# Recognition of UBX domain-containing protein 4 by a nanobody

The target is UBX domain-containing protein 4.

Target sequence: MGHHHHHHMSTVARIQFRLPDGSSFTNQFPSDAPLEEARQFAAQTVGNTYGNFSLATMFPRREFTKEDYKKKLLDLELAPSASVVLLPAG

Starting nanobody, numbered sequentially along the chain: QVQLQESGGGLVQAGGSLRLSCAASGSISSFNPITWYRQAPGKQREWVATMDSDGDEIYASSVEGRFTLSRDNAKNTVYLQMNSLKPEDTAVYYCNLLTSQGIYWGQGTQVTVSS

In silico complex, binder last:
Amino acid sequence: MGHHHHHHMSTVARIQFRLPDGSSFTNQFPSDAPLEEARQFAAQTVGNTYGNFSLATMFPRREFTKEDYKKKLLDLELAPSASVVLLPAG
Amino acid sequence: QVQLQESGGGLVQAGGSLRLSCAASGSISSFNPITWYRQAPGKQREWVATMDSDGDEIYASSVEGRFTLSRDNAKNTVYLQMNSLKPEDTAVYYCNLLTSQGIYWGQGTQVTVSS
């Protein structure tokens, strides 16, 4: 790598999960992990508190669909970092 | 009521293959998601793969390309074909069935991969 470091391919995605109660937590995933891997991490962290929740971005607002959960975090533009919100079931 | 029984675990050398089975007794629908998890000693339970209600398969990045799900609805059985096994795949493997009546777990089957 030369001394120009302004862009590169990301191998990780740092995802901040924002919860309905105003709290948040962060984890890193391989950028080629499916979105479902991130959702499963969040589910294990929050337990049954929010049911079978979905994930969304806020700016722009996009609630992820069933088909999105098998797509890579990189392909969903969630790498190298992003924030998502947990949307409770319902 | 549903009961789940995992089988097919064992000792295998690295690079080897095993096929795990998750057999359900009682009422089971092809519409219920079936998920495999694993847990190594001293570690948190880790998601491995899910076959969703439509039969679509989603794999954790650590197993993608090496593990394959399949289903035999006539036998109420889901299979996890594990190829190119690595020592880090060593764990107790559990299947999980999500229904409207609750979440069901099997007792687990041990997989040990030696180097």
């Amino acid at each position: 790598m030369g001394h120009h470091h302004h862009h590169h391919m990301s191998t990780v995605a740092r995802i901040q999960f924002r919860l309905p109660d105003g709290s948040s937590f962060t984890n890193q995933f391989p950028s080629d992990a499916p979105l479902e891997e991130a959702r499963q991490f969040a589910a294990q962290t929050v337990g049954n508190t929010y049911g079978n929740f979905s994930l969304a971005t806020m700016f722009p607002r996009r609630e992820f669909t069933k088909e999105d959960y098998k797509k890579k975090l990189l392909d969903l533009e969630l790498a190298p970092s992003a924030s998502v919100v947990l949307l409770p079931a319902g | 009521q549903v009961q789940l029984q995992e089988s097919g675990g064992g000792l295998v050398q690295a690079g080897g293959s095993l096929r795990l089975s998750c057999a359900a007794s009682g009422s089971i629908s092809s519409f219920n998601p079936i998920t495999w998890y694993r847990q190594a000693p001293g570690k948190q339970r880790e998601w491995v793969a899910t076959m969703d209600s439509d039969g679509d398969e989603i794999y954790a990045s650590s197993v993608e390309g090496r593990f394959t799900l399949s289903r035999d609805n006539a036998k109420n059985t889901v299979y996890l074909q594990m190829n190119s096994l690595k020592p880090e795949d060593t764990a107790v493997y559990y299947c999980n069935l999500l229904t409207s009546q609750g979440i069901y777990w099997g007792q687990g089957t041990q997989v040990t991969v030696s180097s």

All structures and outcomes described here come from computation rather than measurement.

## Aspartate 52 to asparagine

In the starting design, the first baseline, Asp52 of CDR2 forms a salt bridge with the target's Lys66. When it becomes asparagine, predicted binding suffers badly. The variant has no reliable docked structure and is set aside. Asparagine keeps the shape of aspartate but lacks its charge, which suggests that the ion pair matters.

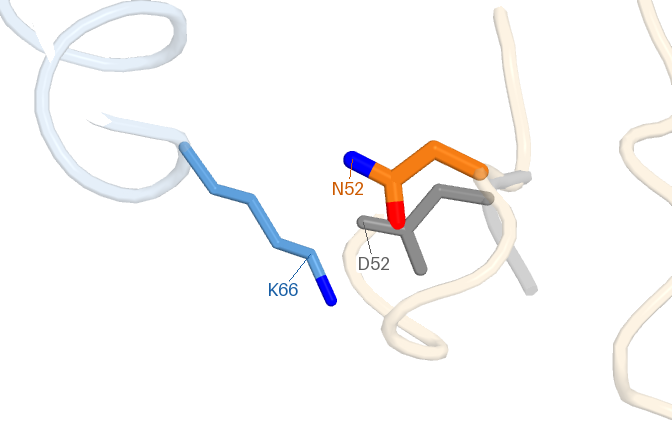
Aspartate 52 to asparagine near Lys66, overlaid on the baseline pose, with the old side chain gray, the new one orange and target residues blue. Throughout, dashed lines are the polar contacts of just the one model drawn; only those that persist from model to model count as bonds in the text.

## Aspartate 52 to tyrosine

The same partner of target Lys66 now becomes aromatic. If tyrosine is introduced here, binding is expected to weaken sharply. No convincing complex emerges, and Asp52 stays. A ring can lie against a lysine, but here that apparently cannot replace a negative charge.

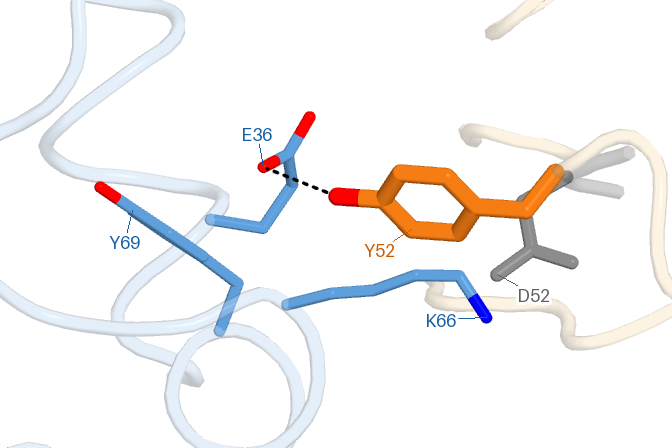
Aspartate 52 to tyrosine, with target Glu36, Lys66 and Tyr69.

## Glutamate 57 to threonine, isoleucine 58 to tyrosine and leucine 98 to phenylalanine

Ile58 in CDR2 rests against the target's Pro34, Glu36 and Lys70, while its neighbor Glu57 and Leu98 in CDR3 have no lasting contacts. Together, the three mutations help predicted binding, and the variant becomes the baseline.

Tyr58 lies against target Glu36, Tyr69 and Lys70, Thr57 grazes Lys70, and Phe98 reaches Gly51 and Asn52. Elsewhere, binder Thr50 gains a hydrogen bond to Gln40, and Asp56 packs against Lys66. The two rings plausibly bury more surface, although this variant cannot apportion the credit.

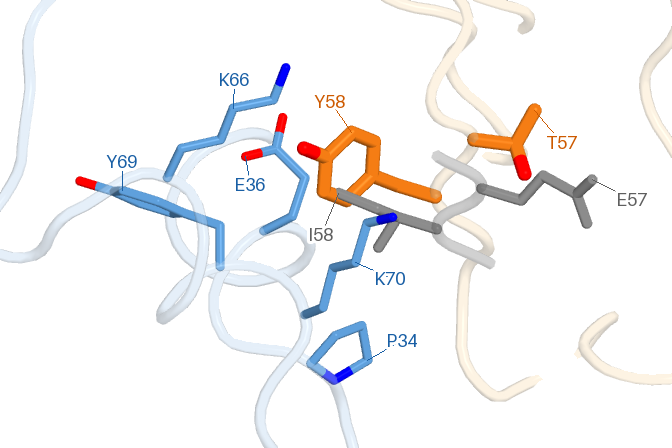
Isoleucine 58 to tyrosine and glutamate 57 to threonine, with target Pro34, Glu36, Lys66, Tyr69 and Lys70.

## Aspartate 52 to valine

Asp52 still pairs with target Lys66 in the new baseline. With valine in its place, the modelled complex seems far more loosely bound. Its geometry is uncertain, and the mutation is dropped. A branched hydrocarbon offers nothing to the lysine's charged tip, which probably explains the loss.

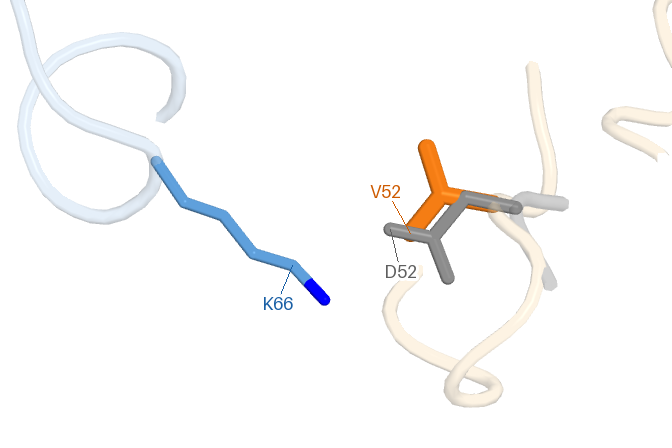
Aspartate 52 to valine, overlaid on the baseline pose beside target Lys66.

## Glutamine 101 to serine

Gln101 in CDR3 has no persistent partner on the target. On shortening it to serine, predicted binding is essentially unaffected. Serine finds no partner either, so the position appears to lie outside the interface. The baseline keeps glutamine.

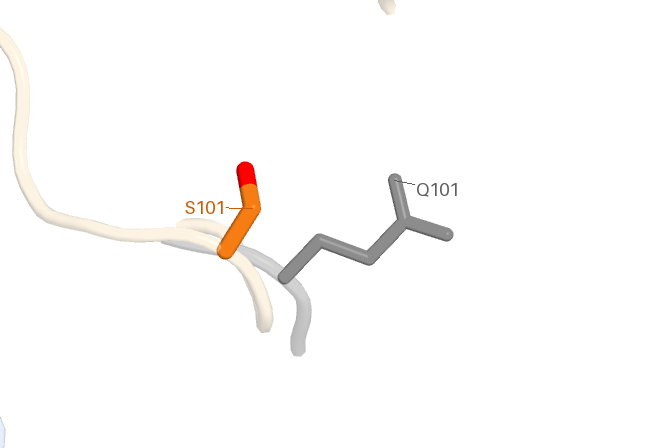
Glutamine 101 to serine, with no target residue close enough to be drawn.

## Threonine 35 to isoleucine, aspartate 56 to asparagine and tyrosine 58 to phenylalanine

Thr35 in CDR1 only brushes target Gln40. Asp56 packs and forms a salt bridge with Lys66, and Tyr58 contacts Glu36, Tyr69 and Lys70. If all three are replaced, binding is predicted to fall steeply. The variant lacks a dependable pose and is not kept. Two hydroxyls and a charge disappear at once, so no single loss can be blamed.

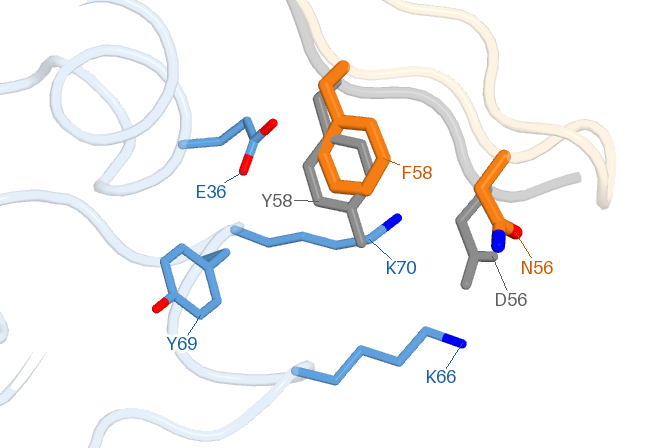
Tyrosine 58 to phenylalanine and aspartate 56 to asparagine, with target Glu36, Lys66, Tyr69 and Lys70.

## Aspartate 56 to tryptophan

This mutation exchanges Asp56, and its salt bridge to target Lys66, for the largest aromatic side chain. Evaluated computationally, the exchange helps binding, and Trp56 enters the baseline.

The indole spreads across target Lys66, Glu67 and Lys70. Binder Tyr58 gains a hydrogen bond to the Lys66 backbone, and Ile103 meets Gly47. Framework Ser61 gives up its Ala33 contact and backbone bond to Glu37 for a hydrogen bond to the Asp32 backbone. The long hydrocarbon stems of lysines suit a flat ring, and with binder Asp52 and Asp54 already pairing with Lys66, packing is probably worth more than a third carboxylate.

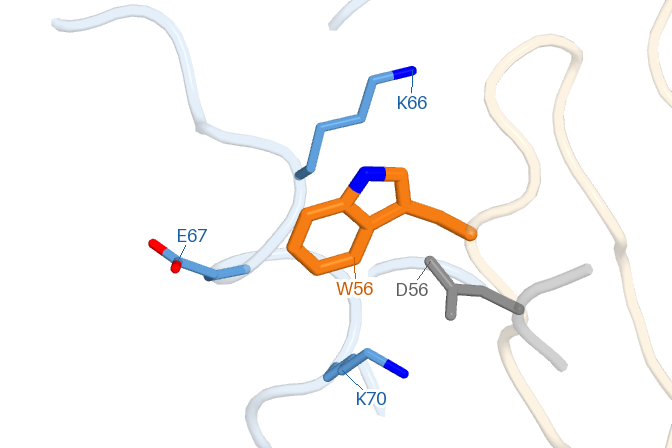
Aspartate 56 to tryptophan, with target Lys66, Glu67 and Lys70.

## Threonine 50 to lysine

Thr50 in CDR2 hydrogen-bonds to the target's Gln40. With lysine there, the predicted complex seems much looser. No well-defined binding mode remains, and threonine is retained. A long, charged side chain may be hard to accommodate where a short hydroxyl reaches its partner.

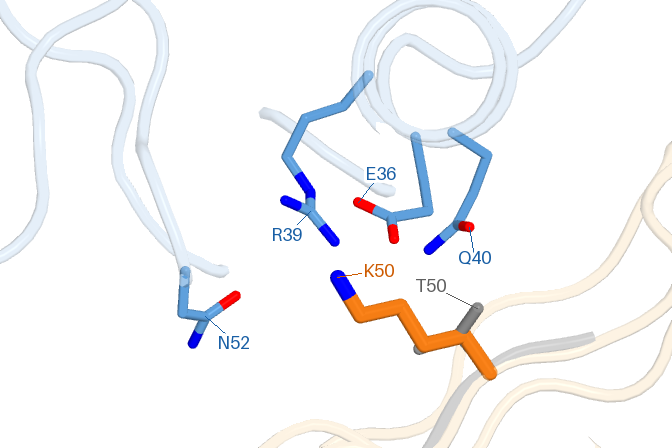
Threonine 50 to lysine, overlaid on the baseline pose with target Glu36, Arg39, Gln40 and Asn52.

## Aspartate 52 to tyrosine, tyrosine 59 to glutamate and phenylalanine 98 to histidine

Asp52 pairs with target Lys66, Tyr59 in CDR2 skims Pro34, and Phe98 lies against Asn48, Gly51 and Asn52. Under this triple mutation, predicted binding suffers heavily. The nanobody cannot be placed with confidence, and the baseline stands. Tyrosine 52 was damaging alone and could account for the result, leaving the other two mutations unjudged.

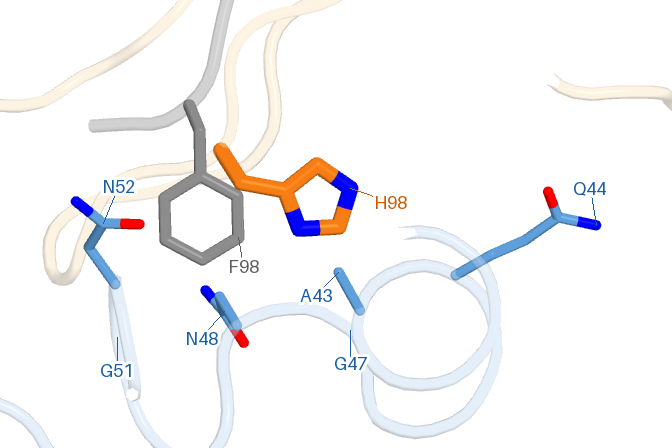
Phenylalanine 98 to histidine, with target Ala43, Gln44, Gly47, Asn48, Gly51 and Asn52.

## Tyrosine 58 to lysine

Tyr58 packs against target Glu36, Tyr69 and Lys70 and hydrogen-bonds to the Lys66 backbone. If lysine takes its place, binding is expected to weaken greatly. No trustworthy pose results, and tyrosine stays. Although lysine could in principle pair with Glu36, it removes the ring and brings positive charge near two target lysines, both likely costs.

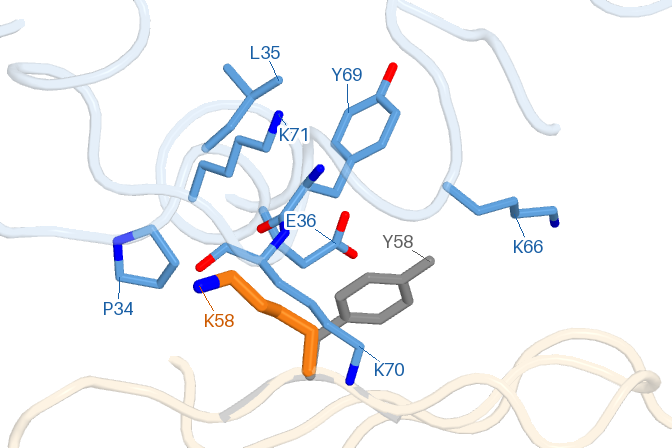
Tyrosine 58 to lysine, overlaid on the baseline pose among target residues including Glu36, Lys66, Tyr69 and Lys70.

## Serine 100 to threonine

Ser100 in CDR3 makes glancing contact with target Asn48. Threonine, larger by one methyl group, neither helps nor hurts computed binding. It touches Asn48 just as lightly, while binder Tyr37 gains a hydrogen bond to Gln44 and Phe98 loses contact with Asn52. This peripheral position seems to tolerate a small change, and the baseline keeps serine.

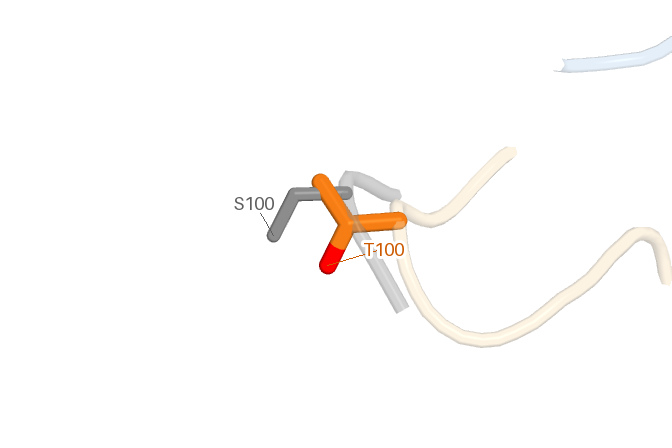
Serine 100 to threonine, with no target residue near enough to show.

## Threonine 50 to serine, threonine 57 to alanine and tyrosine 58 to lysine

Thr50 hydrogen-bonds to target Gln40, the backbone of Thr57 bonds to Lys70, and Tyr58 sits against Glu36, Tyr69 and Lys70. With all three mutations, the modelled complex seems far less tightly bound. Its arrangement is unresolved, and none is adopted. Lysine 58 alone caused a large drop, so little can be inferred about the two smaller changes.

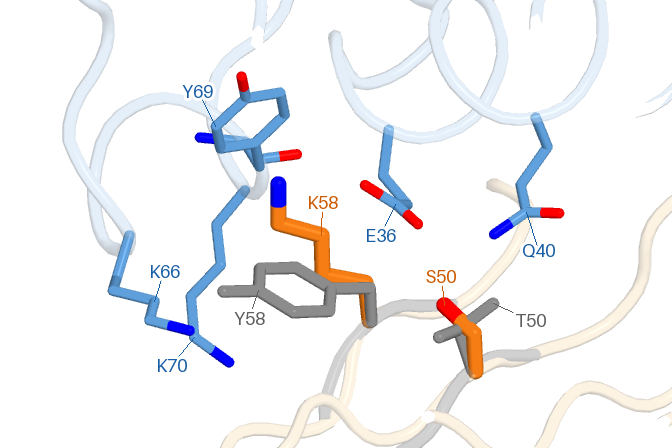
Tyrosine 58 to lysine and threonine 50 to serine, overlaid on the baseline pose with target Glu36, Gln40, Lys66, Tyr69 and Lys70.

## Tyrosine 58 to isoleucine

This mutation restores the starting residue in place of the ring that contacts target Glu36, Tyr69, Lys70 and the Lys66 backbone. Predicted binding suffers severely, and the baseline keeps Tyr58.

Ile58 returns to Pro34, Glu36 and Lys70, without the Tyr69 contact or the backbone bond. Binder Thr50 also loses Gln40, Trp56 loses Lys66, and Ser61 shifts from Asp32 back to Ala33 and Glu37. Tyrosine thus matters in its own right in this baseline, apparently by also holding its neighbors against the target.

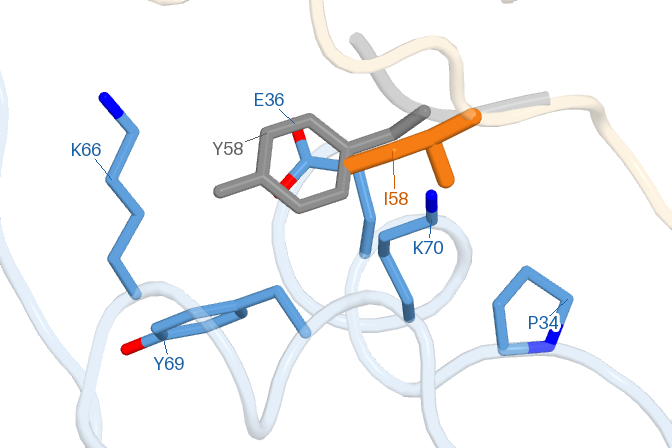
Tyrosine 58 to isoleucine, with target Pro34, Glu36, Lys66, Tyr69 and Lys70.

## Aspartate 52 to serine

Here the carboxylate that pairs with target Lys66 gives way to a small hydroxyl. If serine is introduced, binding is predicted to weaken drastically. The docking is again uncertain, and Asp52 remains. Asparagine, tyrosine, valine and serine differ in size and polarity but are all neutral, making lost charge the simplest explanation.

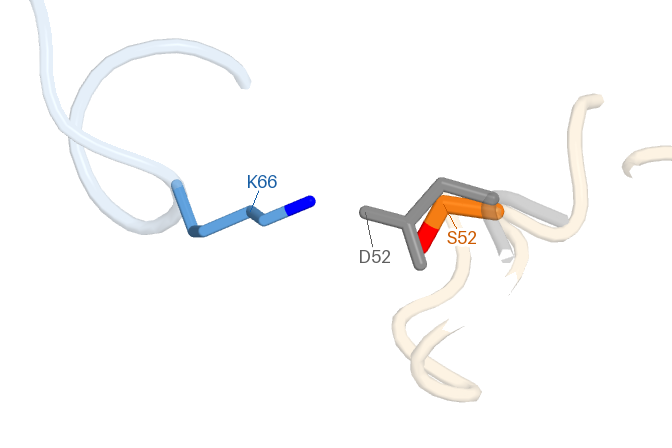
Aspartate 52 to serine, overlaid on the baseline pose beside target Lys66.

## Aspartate 52 to tyrosine, aspartate 54 to tyrosine and tyrosine 58 to isoleucine

Asp52 and Asp54 of CDR2 both form salt bridges with target Lys66, whose backbone accepts a hydrogen bond from Tyr58. In the calculation, replacing all three hurts binding greatly. No credible complex forms, and the variant is discarded. Both ion pairs are removed, but the mutations at 52 and 58 are each harmful alone, so the share of Asp54 is unknown.

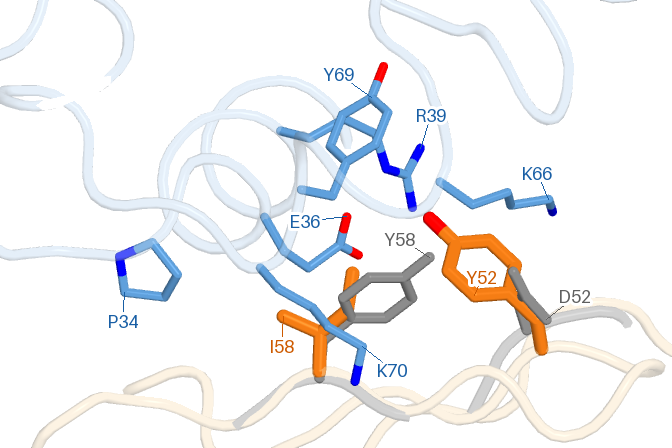
Tyrosine 58 to isoleucine and aspartate 52 to tyrosine, with target Pro34, Glu36, Arg39, Lys66, Tyr69 and Lys70.

## Tyrosine 59 to aspartate, phenylalanine 98 to tyrosine and isoleucine 103 to phenylalanine

Tyr59 lightly touches target Pro34. In CDR3, Phe98 contacts Asn48, Gly51 and Asn52, and Ile103 contacts Gly47 and Asn48. With these mutations, the predicted complex seems much more weakly held. It has no settled pose, and the baseline is unchanged. Two larger side chains may crowd the target loop, or the new charge at 59 may be responsible; this variant cannot distinguish them.

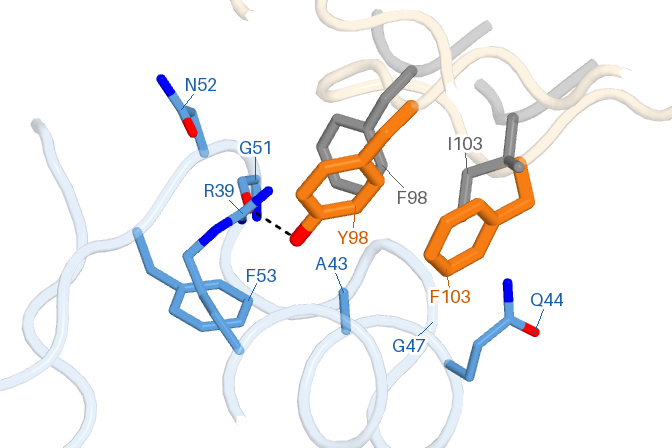
Phenylalanine 98 to tyrosine and isoleucine 103 to phenylalanine, with target residues including Ala43, Gln44, Gly47, Gly51 and Asn52.

## Threonine 99 to asparagine

Thr99 in CDR3 just reaches target Asn48. On changing it to asparagine, predicted binding is about the same, and threonine is kept. Asn99 is equally marginal. Binder Tyr37 and Thr50 gain hydrogen bonds to Gln44 and Glu36 respectively, while Phe98 trades Gly51 and Asn52 for Ala43, shifts that appear to bring no net benefit.

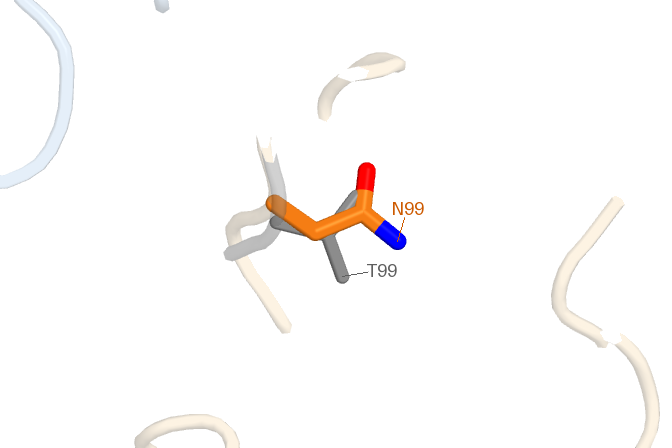
Threonine 99 to asparagine, with no target residue within drawing range.

## Phenylalanine 98 to isoleucine

Phe98 lies along the target loop at Asn48, Gly51 and Asn52. If isoleucine is introduced, binding is expected to improve, and this variant becomes the baseline.

Ile98 packs against target Ala43, Gly47 and Asn48. Binder Asn96 gains a hydrogen bond to Gln44, while Ile103 loses its Asn48 contact. The compact, branched side chain probably fits the shallow surface at Ala43 and Gly47 better than a ring does.

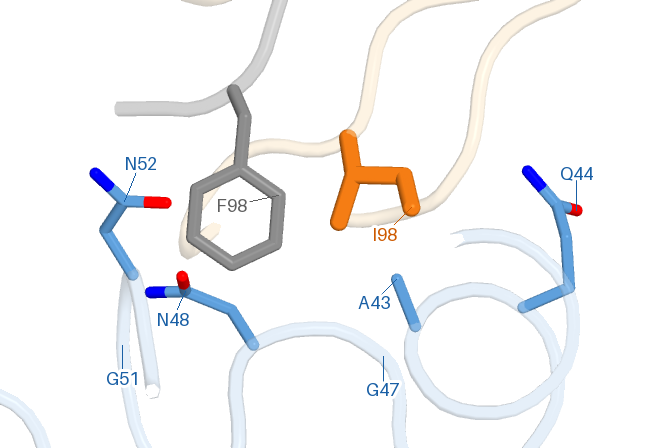
Phenylalanine 98 to isoleucine, with target Ala43, Gln44, Gly47, Asn48, Gly51 and Asn52.

## Tyrosine 58 to serine

Tyr58 still covers target Glu36, Tyr69 and Lys70 and bonds to the Lys66 backbone. Evaluated in the model, serine hurts binding severely. It yields no reliable pose, and tyrosine stays. Serine keeps a hydroxyl, but presumably lacks both the reach to use it and the surface to replace the ring.

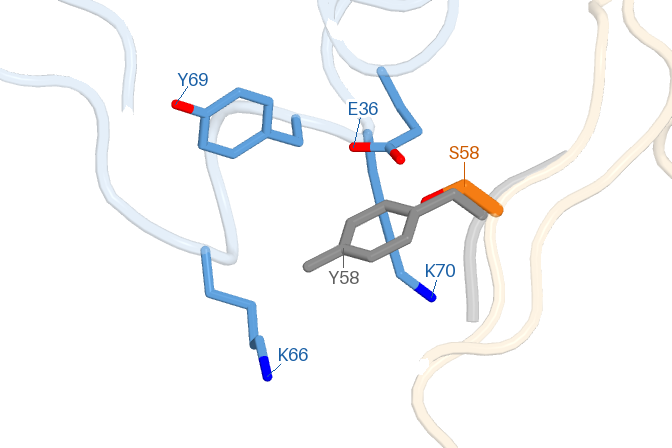
Tyrosine 58 to serine, with target Glu36, Lys66, Tyr69 and Lys70.

## The resulting design

The best design is the baseline reached with phenylalanine 98 to isoleucine. It differs from the start at Trp56, Thr57, Tyr58 and Ile98, has a confidently modelled interface, and is predicted to bind far better.

Final sequence: QVQLQESGGGLVQAGGSLRLSCAASGSISSFNPITWYRQAPGKQREWVATMDSDGWTYYASSVEGRFTLSRDNAKNTVYLQMNSLKPEDTAVYYCNLITSQGIYWGQGTQVTVSS

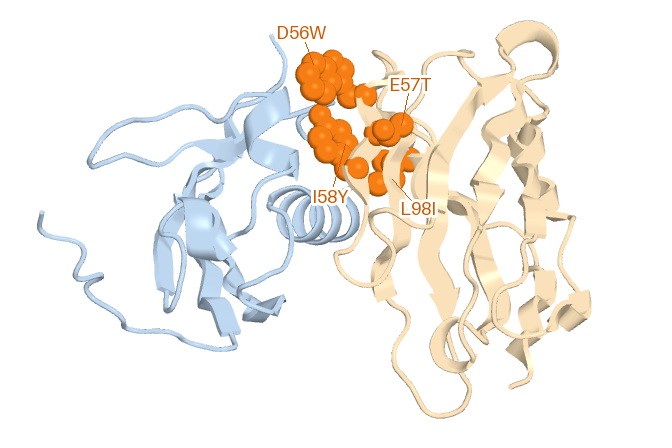
The whole final complex, with the target pale blue, the binder pale orange and side chains that differ from the start as orange spheres.

## What the target asks of a binder

The predictions favor a CDR2 that meets target Lys66 and Lys70 with both charge and aromatic surface. Binder Asp52 supplies a negative charge that none of the tested neutral residues replaces, and Asp54 adds a second salt bridge, though it is never tested alone. Position 56 does better with tryptophan than with aspartate. Position 58 favors tyrosine, which combines packing on target Glu36, Tyr69 and Lys70 with a hydrogen bond to the Lys66 backbone.

Around this core, the short, polar Thr50 bonds to target Gln40, and the Thr57 backbone bonds to Lys70. The unmutated framework contributes Trp47 against Pro34, Glu36, Glu37 and Gln40, Tyr37 against Gln44, and Ser61 at Asp32. In CDR3, the predictions favor a compact hydrophobic residue at 98, facing target Ala43, Gly47 and Asn48, flanked by Asn96 at Gln44 and Ile103 at Gly47. Conservative changes at binder positions 99 to 101 make little difference.

The changes to avoid, by these predictions, are neutralizing binder position 52, placing lysine at 50, and replacing Tyr58 with lysine, isoleucine or serine.